Review of a minibinder against a bacterial N-acetyltransferase

The binder covered a patch of a bacterial N-acetyltransferase where a strand ran into a short helical turn and a glycine-rich loop, beside a helix bearing a tyrosine. This surface offered small hydrophobic side chains, exposed backbone and a few charges. All structures and outcomes described here were computed and remain unverified by measurement.

Target sequence: MYSVKKSTKNNEQSDNGNVQLTKGKSMSYTLIHNKKASQYEYHIDGSIAYITYDEQNGNMHLTHTIVPEVLAGKGLAKTLLEAVLEEIKKDNKKAVAQCSYIVKYLEKNPTANHYFA

Starting binder, 84 residues: SPEAEERERLEDWIDDTGEFIQAMIEQLRRDLGPGASAGILDMLERMLREAETKSLEEQKRIHREILRELRRLKREHERRARAQ

Backbone model:
């Protein structure tokens, strides 16, 4: 588990760093691949949303999806998962769904099956 | 439409908090061990699973209740650890 203490800035700024959440437009956060902790992370406003994995037989078994409560309601579980799946695809690997959120995601988004083994 | 956007935000909140609740339950099970709080954590996990069949507004209410109880248990654990 990665934990970072960060000083709080005034909330007068309208920009959330490098990403804006908009309807019908791709969101972009910087995806961090923390290989030591076996997880992919977004670092947002001093908090970390992340997906953990176990790599087995060349496949990335996605085991937990964690969005801190302070970041809830921004669609981060979905946004993070979609970024992770693209990164796995770029590495010429396949994902395996091993957490309930990701299983539910596949039921709602069957075209995403191509990312999975 | 404003109604569709509100529903989408509610769905996002429910998804995000559901994953967070599960992680808190797992962590508290590790921290508290098999003592008296294990029954409470089992009940909260059941509430989380059963909420999946409810309306979105009911899921929101249930998630808020679960989070309140988990934060209370965490504060009690931390208070006892400091008192040692």
């Amino acid at each position: 588990m990665y934990s970072v203490k960060k000083s709080t800035k005034n909330n007068e700024q309208s920009d959330n760093g490098n990403v804006q959440l908009t309807k019908g437009k791709s969101m972009s956060y910087t995806l961090i691949h923390n290989k030591k902790a076996s997880q992919y992370e977004y670092h947002i406003d001093g908090s970390i949303a992340y997906i953990t994995y176990d790599e087995q037989n060349g496949n990335m078994h996605l085991t937990h999806t964690i969005v801190p409560e302070v970041l809830a309601g921004k669609g981060l579980a979905k946004t993070l998962l979609e970024a992770v799946l693209e990164e796995i695809k770029k590495d010429n690997k396949k994902a395996v769904a091993q957490c309930s959120y990701i299983v539910k995601y596949l039921e709602k988004n069957p075209t995403a099956n191509h990312y999975f083994a | 439409s404003p109604e569709a956007e509100e529903r989408e935000r509610l769905e996002d909140w429910i998804d995000d908090t559901g994953e967070f609740i599960q992680a808190m339950i797992e962590q508290l099970r590790r921290d508290l061990g098999p003592g008296a709080s294990a029954g409470i954590l089992d009940m909260l996990e059941r509430m989380l699973r059963e909420a999946e069949t409810k309306s979105l507004e009911e899921q929101k209410r249930i998630h808020r209740e679960i989070l309140r109880e988990l934060r209370r248990l965490k504060r009690e654990h931390e208070r006892r650890a400091r008192a040692q």

The binder's first helix lay along the target from Thr65 to Ala77 and against Tyr101, while Arg71 on its third helix formed a salt bridge with target Glu69. Each design was made from, and compared with, the best so far, called the parent.

1. Binder Phe20, which rested on target Pro68 and Glu69 from the first helix, was changed to Glu. Predicted binding dropped, and the parent stayed. The variant had no reliable placement on the target. Trading an aromatic ring for an acid near Glu69 may have cost packing that nothing else in this design replaced.

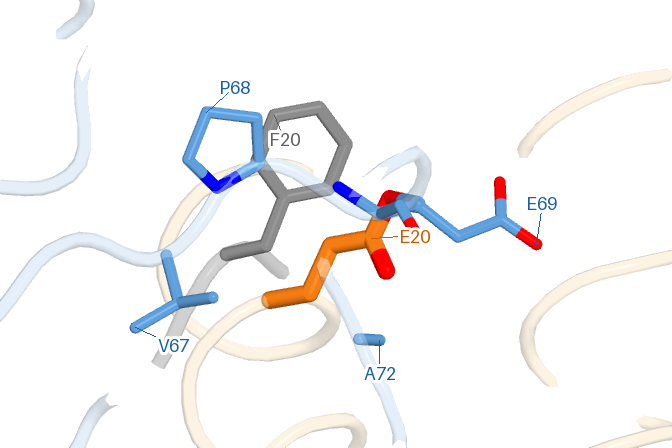
Phe20 to Glu, with the old side chain gray, the new one orange, and target Val67, Pro68, Glu69 and Ala72 blue. Dashes in these pictures mark polar contacts in a single prediction; the text counts only contacts that most of the models share.

2. Glu5 to Tyr altered a position early in the binder's first helix that had no lasting contact with the target. The mutation improved modelled binding and was carried forward. Tyr5 made no steady contact either, but binder Arg9 gained a hydrogen bond to the backbone of target Gly73, and binder Glu11 a salt bridge with target Lys108. Binder Glu19 and Ala23 lost their packing on target Thr65 and Ile66, respectively. The helix may have settled differently, for reasons that were unclear.

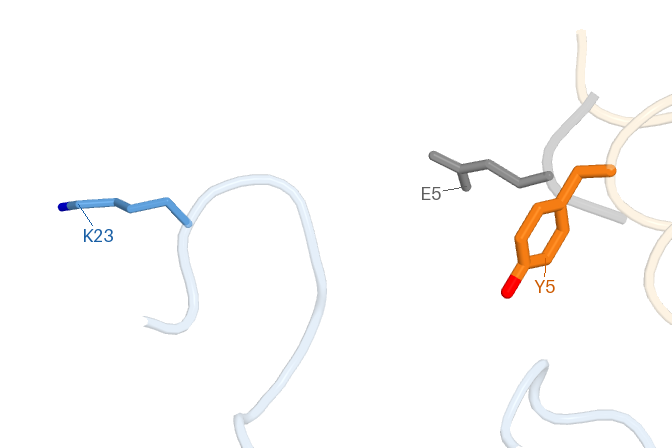
Glu5 to Tyr, shown with target Lys23.

3. The binder's own Lys74, on the third helix and without a steady target partner, became Ser. This variant was predicted to associate far less readily than the parent and was dropped. No dependable pose emerged, and the contacts did not explain the loss.

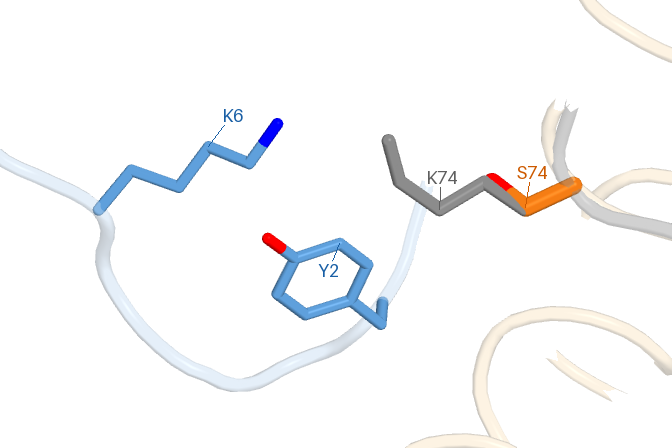
Binder Lys74 to Ser, laid onto the parent's pose, with target Tyr2 and Lys6.

4. Binder Phe20, by now lying against target Tyr2 as well as Pro68 and Glu69, was changed to Asn. With this mutation included, the binder was expected to fall far short of the parent, which was retained. Its position on the target became uncertain. A small polar side chain probably gave up the ring's packing without compensation.

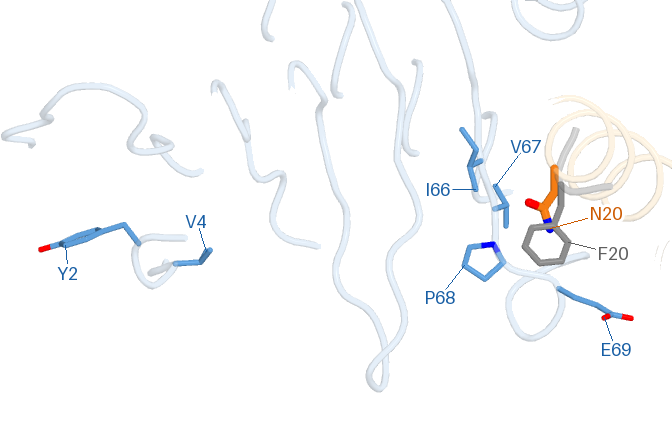
Phe20 to Asn, among target Tyr2, Ile66, Pro68 and Glu69.

5. Glu11 to Leu replaced the first-helix acid that paired with target Lys108. For this variant, expected binding was far weaker than the parent's, so Glu11 stayed. No clear bound arrangement was found. Leucine could not form the salt bridge, although placing a hydrophobic group in polar surroundings may have mattered as much.

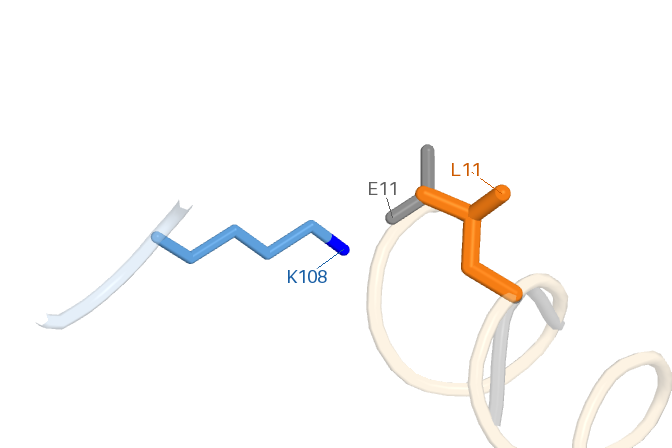
Glu11 to Leu, overlaid on the parent's pose, with target Lys108.

6. Binder Asp16, in the middle of the first helix, touched target Val67 and Ala72 and hydrogen-bonded to the Gly73 backbone. It was changed to Thr. The computed consequence was worse binding, and the mutation was set aside. Thr16 sat against target Val67 and Tyr101 without the Gly73 bond. Binder Asp12 also lost its packing on Gly73, while binder Glu19 gained a bond to the backbone of target Ser100. Short, branched and neutral, threonine seemed poorly suited to holding the loop.

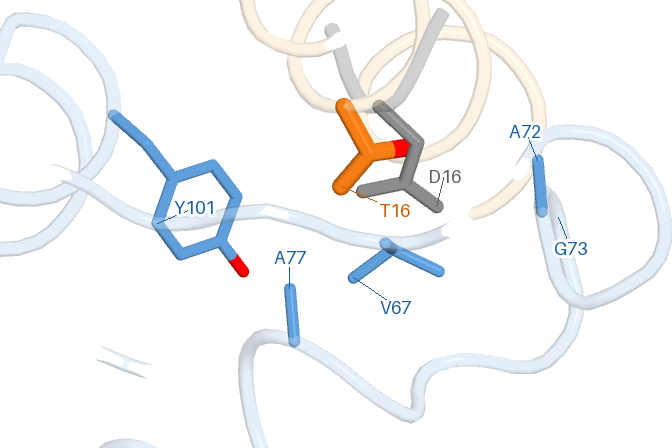
Asp16 to Thr, with target Val67, Ala72, Gly73, Ala77 and Tyr101.

7. Gln27 to Val was tried farther along the first helix, where the glutamine leaned on target Met1. Binding fell sharply in the prediction, leaving the parent in place. The binder could not be placed with confidence. Valine's shorter reach or its weaker preference for helices could have been responsible.

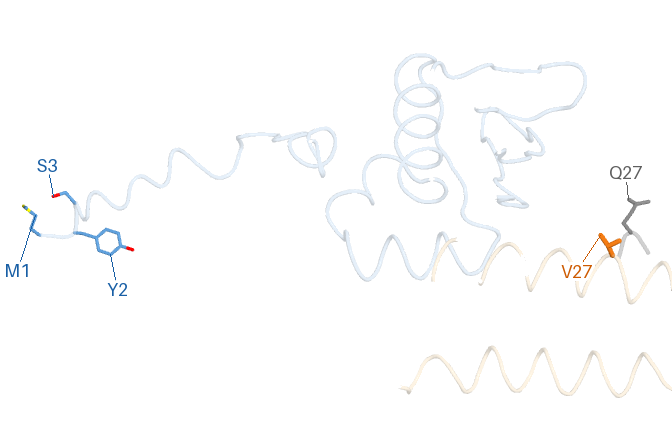
Gln27 to Val, with target Met1, Tyr2 and Ser3.

8. Met24 to Val and Leu67 to Arg were made together. Binder Met24, on the first helix, had contacted target Tyr2, and binder Leu67, on the third, target Glu69. The pair greatly worsened predicted binding and was discarded. With no trustworthy pose, there was no evidence that the arginine paired with Glu69. Either mutation might have disturbed packing, and their effects could not be separated.

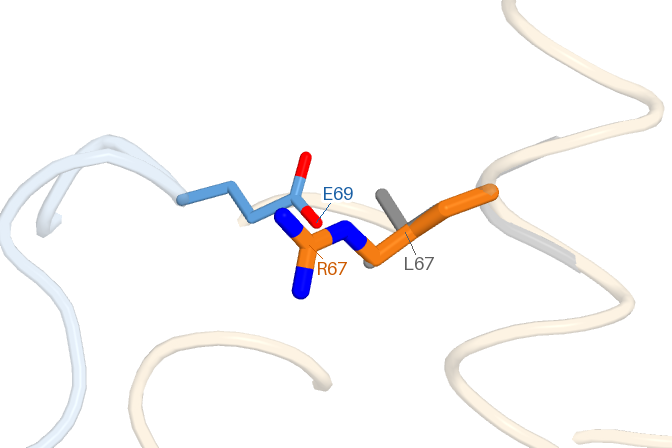
Leu67 to Arg, superimposed on the parent's pose, with target Glu69.

9. Binder Asp12, a first-helix residue lying against target Gly73, became Pro. The target was predicted to associate less readily with this variant than with the parent, so Asp12 was kept. The binder took a different pose, in which Pro12 only grazed target Glu69. Proline lacks both the carboxylate and a backbone amide hydrogen, so it may have loosened the loop contact and distorted the helix.

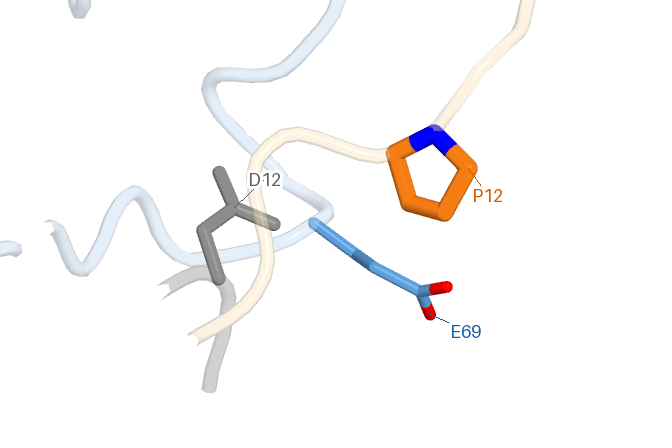
Asp12 to Pro, with the parent laid onto the new pose and target Glu69 drawn.

10. Lys74 to Val changed the binder's third-helix lysine, which still had no persistent target contact. Carrying valine, the binder was predicted to underperform the parent by a wide margin and was not kept. Its pose was unresolved. Valine and serine both remove a charge and favor helices less than lysine does, so an effect on the binder's own fold was plausible.

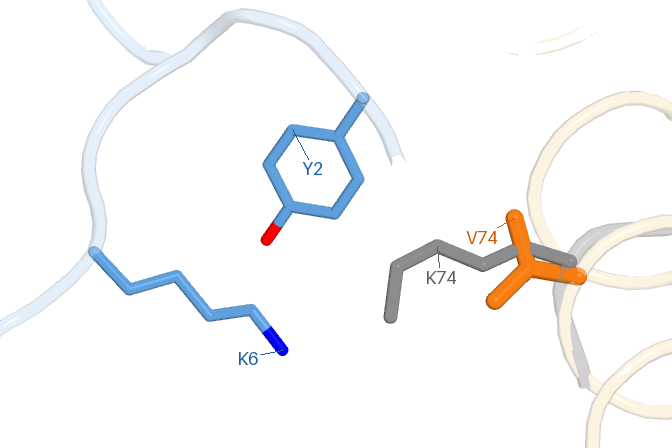
Binder Lys74 to Val, laid onto the parent's pose, with target Tyr2 and Lys6.

11. Binder Arg30, late in the first helix and making no regular contact with the target, was changed to Phe. Binding was expected to be weaker than the parent's, and Arg30 remained. Phe30 found no steady partner either, so the interface offered no explanation.

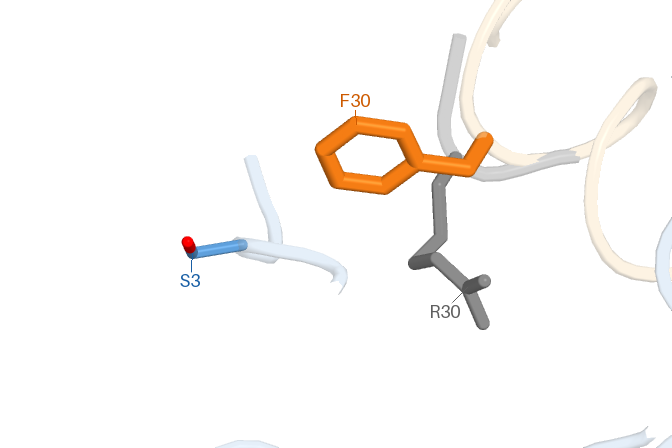
Arg30 to Phe, shown with target Ser3.

12. Phe20 to Glu was combined with Ala23 to His, a helical turn away. Binder Phe20 had rested on target Tyr2, Pro68 and Glu69, while Ala23 had only brushed target Ile66. The modelled result was improved binding, and both mutations entered the parent. Glu20 lay against Pro68 and hydrogen-bonded to the Glu69 backbone. His23 bonded to target Tyr50 and packed against His64 and Ile66. Binder Trp13 and Thr17 gained contact with Glu69, and binder Asp12 bonded to the backbone of target Lys74, though binder Glu11 lost its salt bridge. Since Glu20 alone had fared worse in the starting binder, histidine's reach to the strands may have supplied the support it needed. His23 was never tested alone.

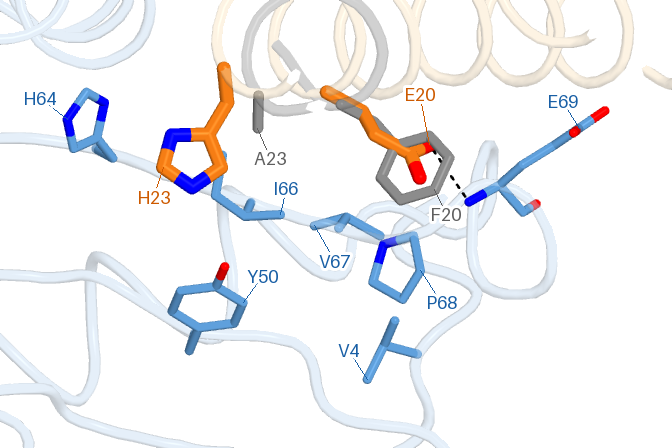
Phe20 to Glu and Ala23 to His, with target Tyr50, His64, Ile66, Pro68 and Glu69.

13. Asp12 to Asn was tried where the binder's aspartate now touched target Gly73 and hydrogen-bonded to the backbone of Gly73, Lys74 and Gly75. Predicted binding dropped steeply, and the parent stood. No convincing pose remained. Asparagine is about the same size but neutral, with a donor in place of an accepting oxygen, which suggested that the loop's backbone amides favored a carboxylate.

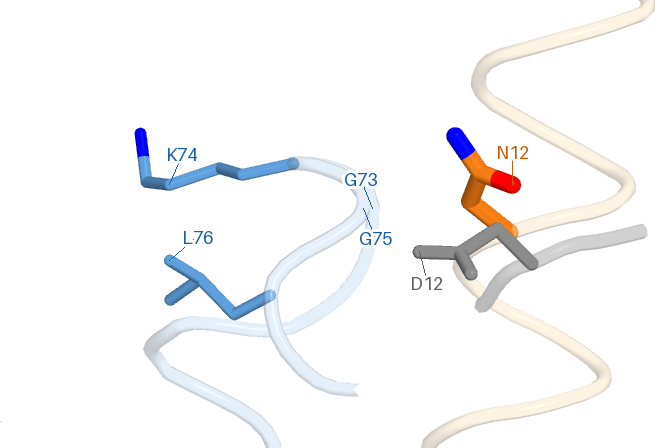
Asp12 to Asn, with target Gly73, Lys74, Gly75 and Leu76.

14. Asp16 to Glu lengthened the binder acid that touched target Val67 and Ala72 and bonded to the Gly73 backbone. The mutation improved computed binding and was carried forward. Glu16 kept those contacts, packed against target Ala77 and added hydrogen bonds to the backbone of Leu76 and Ala77. The extra methylene probably brought the carboxylate to the start of that target helix, where free backbone amides attract negative charge. Binder Asp15 gained contact with target Tyr101 and a salt bridge with Lys108, while binder Asp12 exchanged its bond to target Lys74 for packing on Gly75.

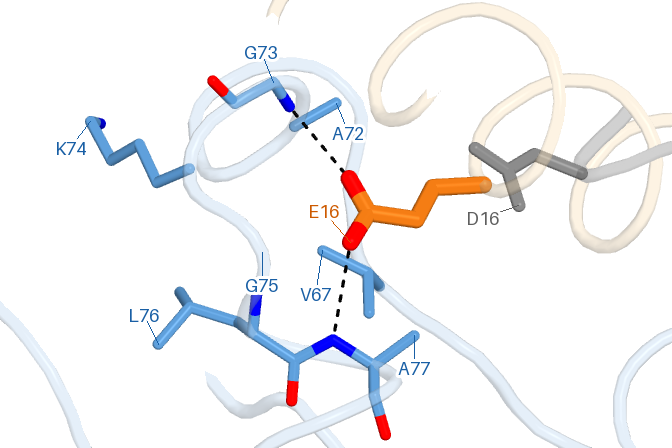
Asp16 to Glu, with target Val67 and the stretch from Ala72 to Ala77.

15. Glu16 to Gln came with Glu19 to Ile. Binder Glu16 had held the backbone of target Gly73, Leu76 and Ala77, and binder Glu19 had bonded to target Ser100 and the Tyr101 backbone while lying against that tyrosine. The variant was predicted to associate much less readily than the parent and was dropped. It had no well-defined pose. Removing both carboxylates probably weakened these hydrogen bonds, but each mutation's share was unknown.

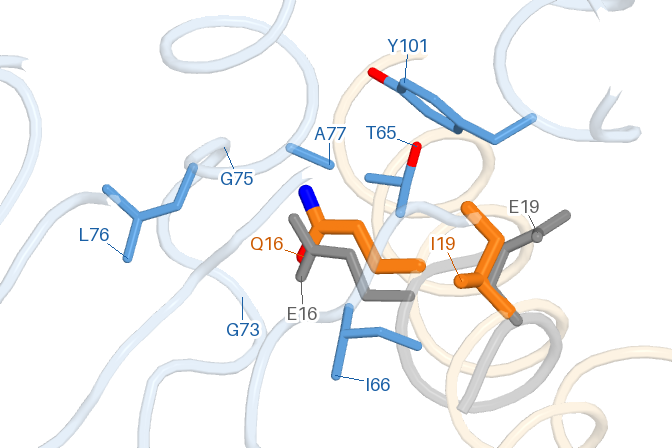
Glu16 to Gln and Glu19 to Ile, with target Thr65, Gly73, Leu76, Ala77 and Tyr101.

16. Binder Trp13, whose ring extended from the first helix over target Glu69, Ala72 and Gly73, became Tyr. With tyrosine included, the binder was expected to outbind the parent, and it became the new parent. Tyr13 kept the packing on Glu69 and Ala72, gave up Gly73 and hydrogen-bonded to Glu69. Its hydroxyl probably suited that acid while the smaller ring preserved enough packing.

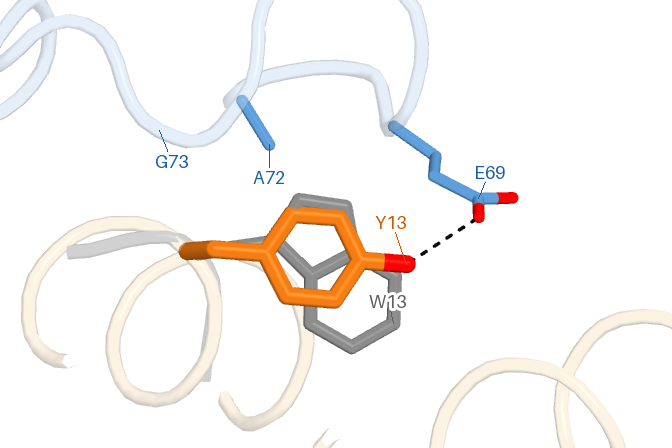
Trp13 to Tyr, with target Glu69, Ala72 and Gly73.

17. Glu16 to Lys was paired with Leu67 to Gln. Binder Glu16 had nestled among target Val67, Ala72 and Ala77 and bonded to the nearby backbone, while binder Leu67 had touched target Glu69. Expected binding was far weaker than the parent's, and neither mutation was kept. No credible placement was found. A positive charge facing backbone amides was a likely cause, although Gln67 could also have contributed.

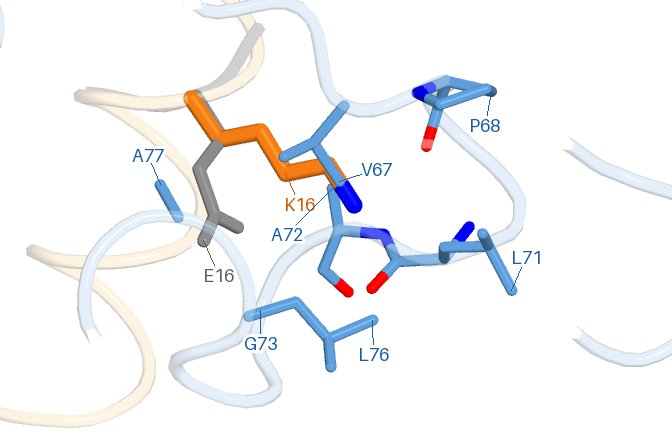
Glu16 to Lys, overlaid on the parent's pose, with target Val67, Ala72, Gly73, Leu76 and Ala77.

18. Leu67 to Lys changed only the third-helix leucine that lay against target Glu69. The predicted consequence was worse binding, so Leu67 stayed. Lys67 formed a salt bridge with Glu69, but binder Thr17 lost contact with that residue, and binder Glu20 lost both its packing on target Pro68 and its bond to the Glu69 backbone. The new charge pair apparently did not repay the disturbance to the first helix's contacts.

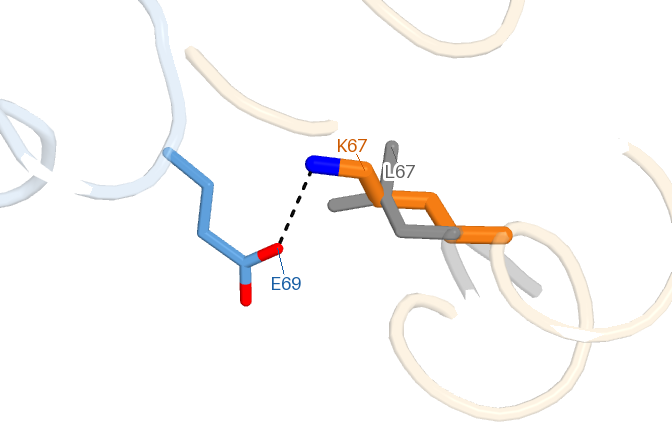
Leu67 to Lys, shown with target Glu69.

Design 16 was the best overall, with a confidently modelled interface and far better predicted binding than the starting binder. It carried Glu5 to Tyr, Trp13 to Tyr, Asp16 to Glu, Phe20 to Glu and Ala23 to His.

Final binder: SPEAYERERLEDYIDETGEEIQHMIEQLRRDLGPGASAGILDMLERMLREAETKSLEEQKRIHREILRELRRLKREHERRARAQ

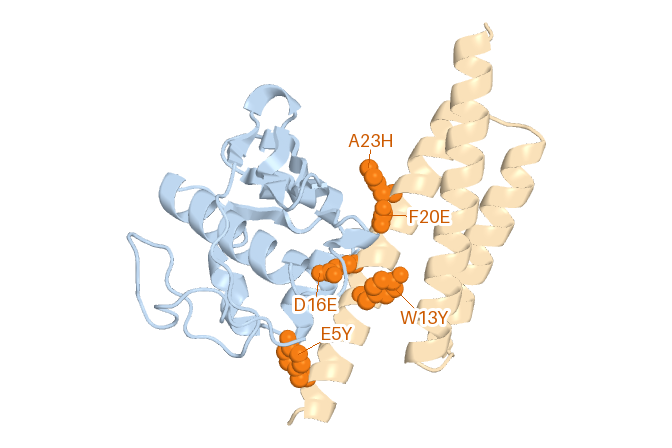
The whole final complex, with the target pale blue, the binder pale orange and side chains that differ from the start as orange spheres.

The predictions favored a helix that presented acids to the target's exposed backbone. Binder Asp12 suited the loop at target Gly73 to Gly75, the longer Glu16 reached target Leu76 and Ala77, and Glu19 met target Ser100 and Tyr101. Alongside them, binder Arg9 bonded to the Gly73 backbone, and binder Asp15 paired with target Lys104 and Lys108.

Around target Glu69, they favored a binder with a hydrogen-bonding aromatic at position 13, packing from Thr17 and Leu67, and a positive charge from Arg71. Glu20 was favored only in combination with His23, which lay against target His64 and Ile66. Binder Tyr5, Arg30 and Lys74 were preferred to the alternatives tried, despite having no steady target contacts.

The predictions argued against Asn or Pro at binder position 12, Thr at 16, and the paired mutations that removed the acid at 16. They also disfavored a polar replacement for Phe20 on its own, hydrophobic replacements for Glu11 or Gln27, and trading Leu67 for a positive charge, even one that reached target Glu69.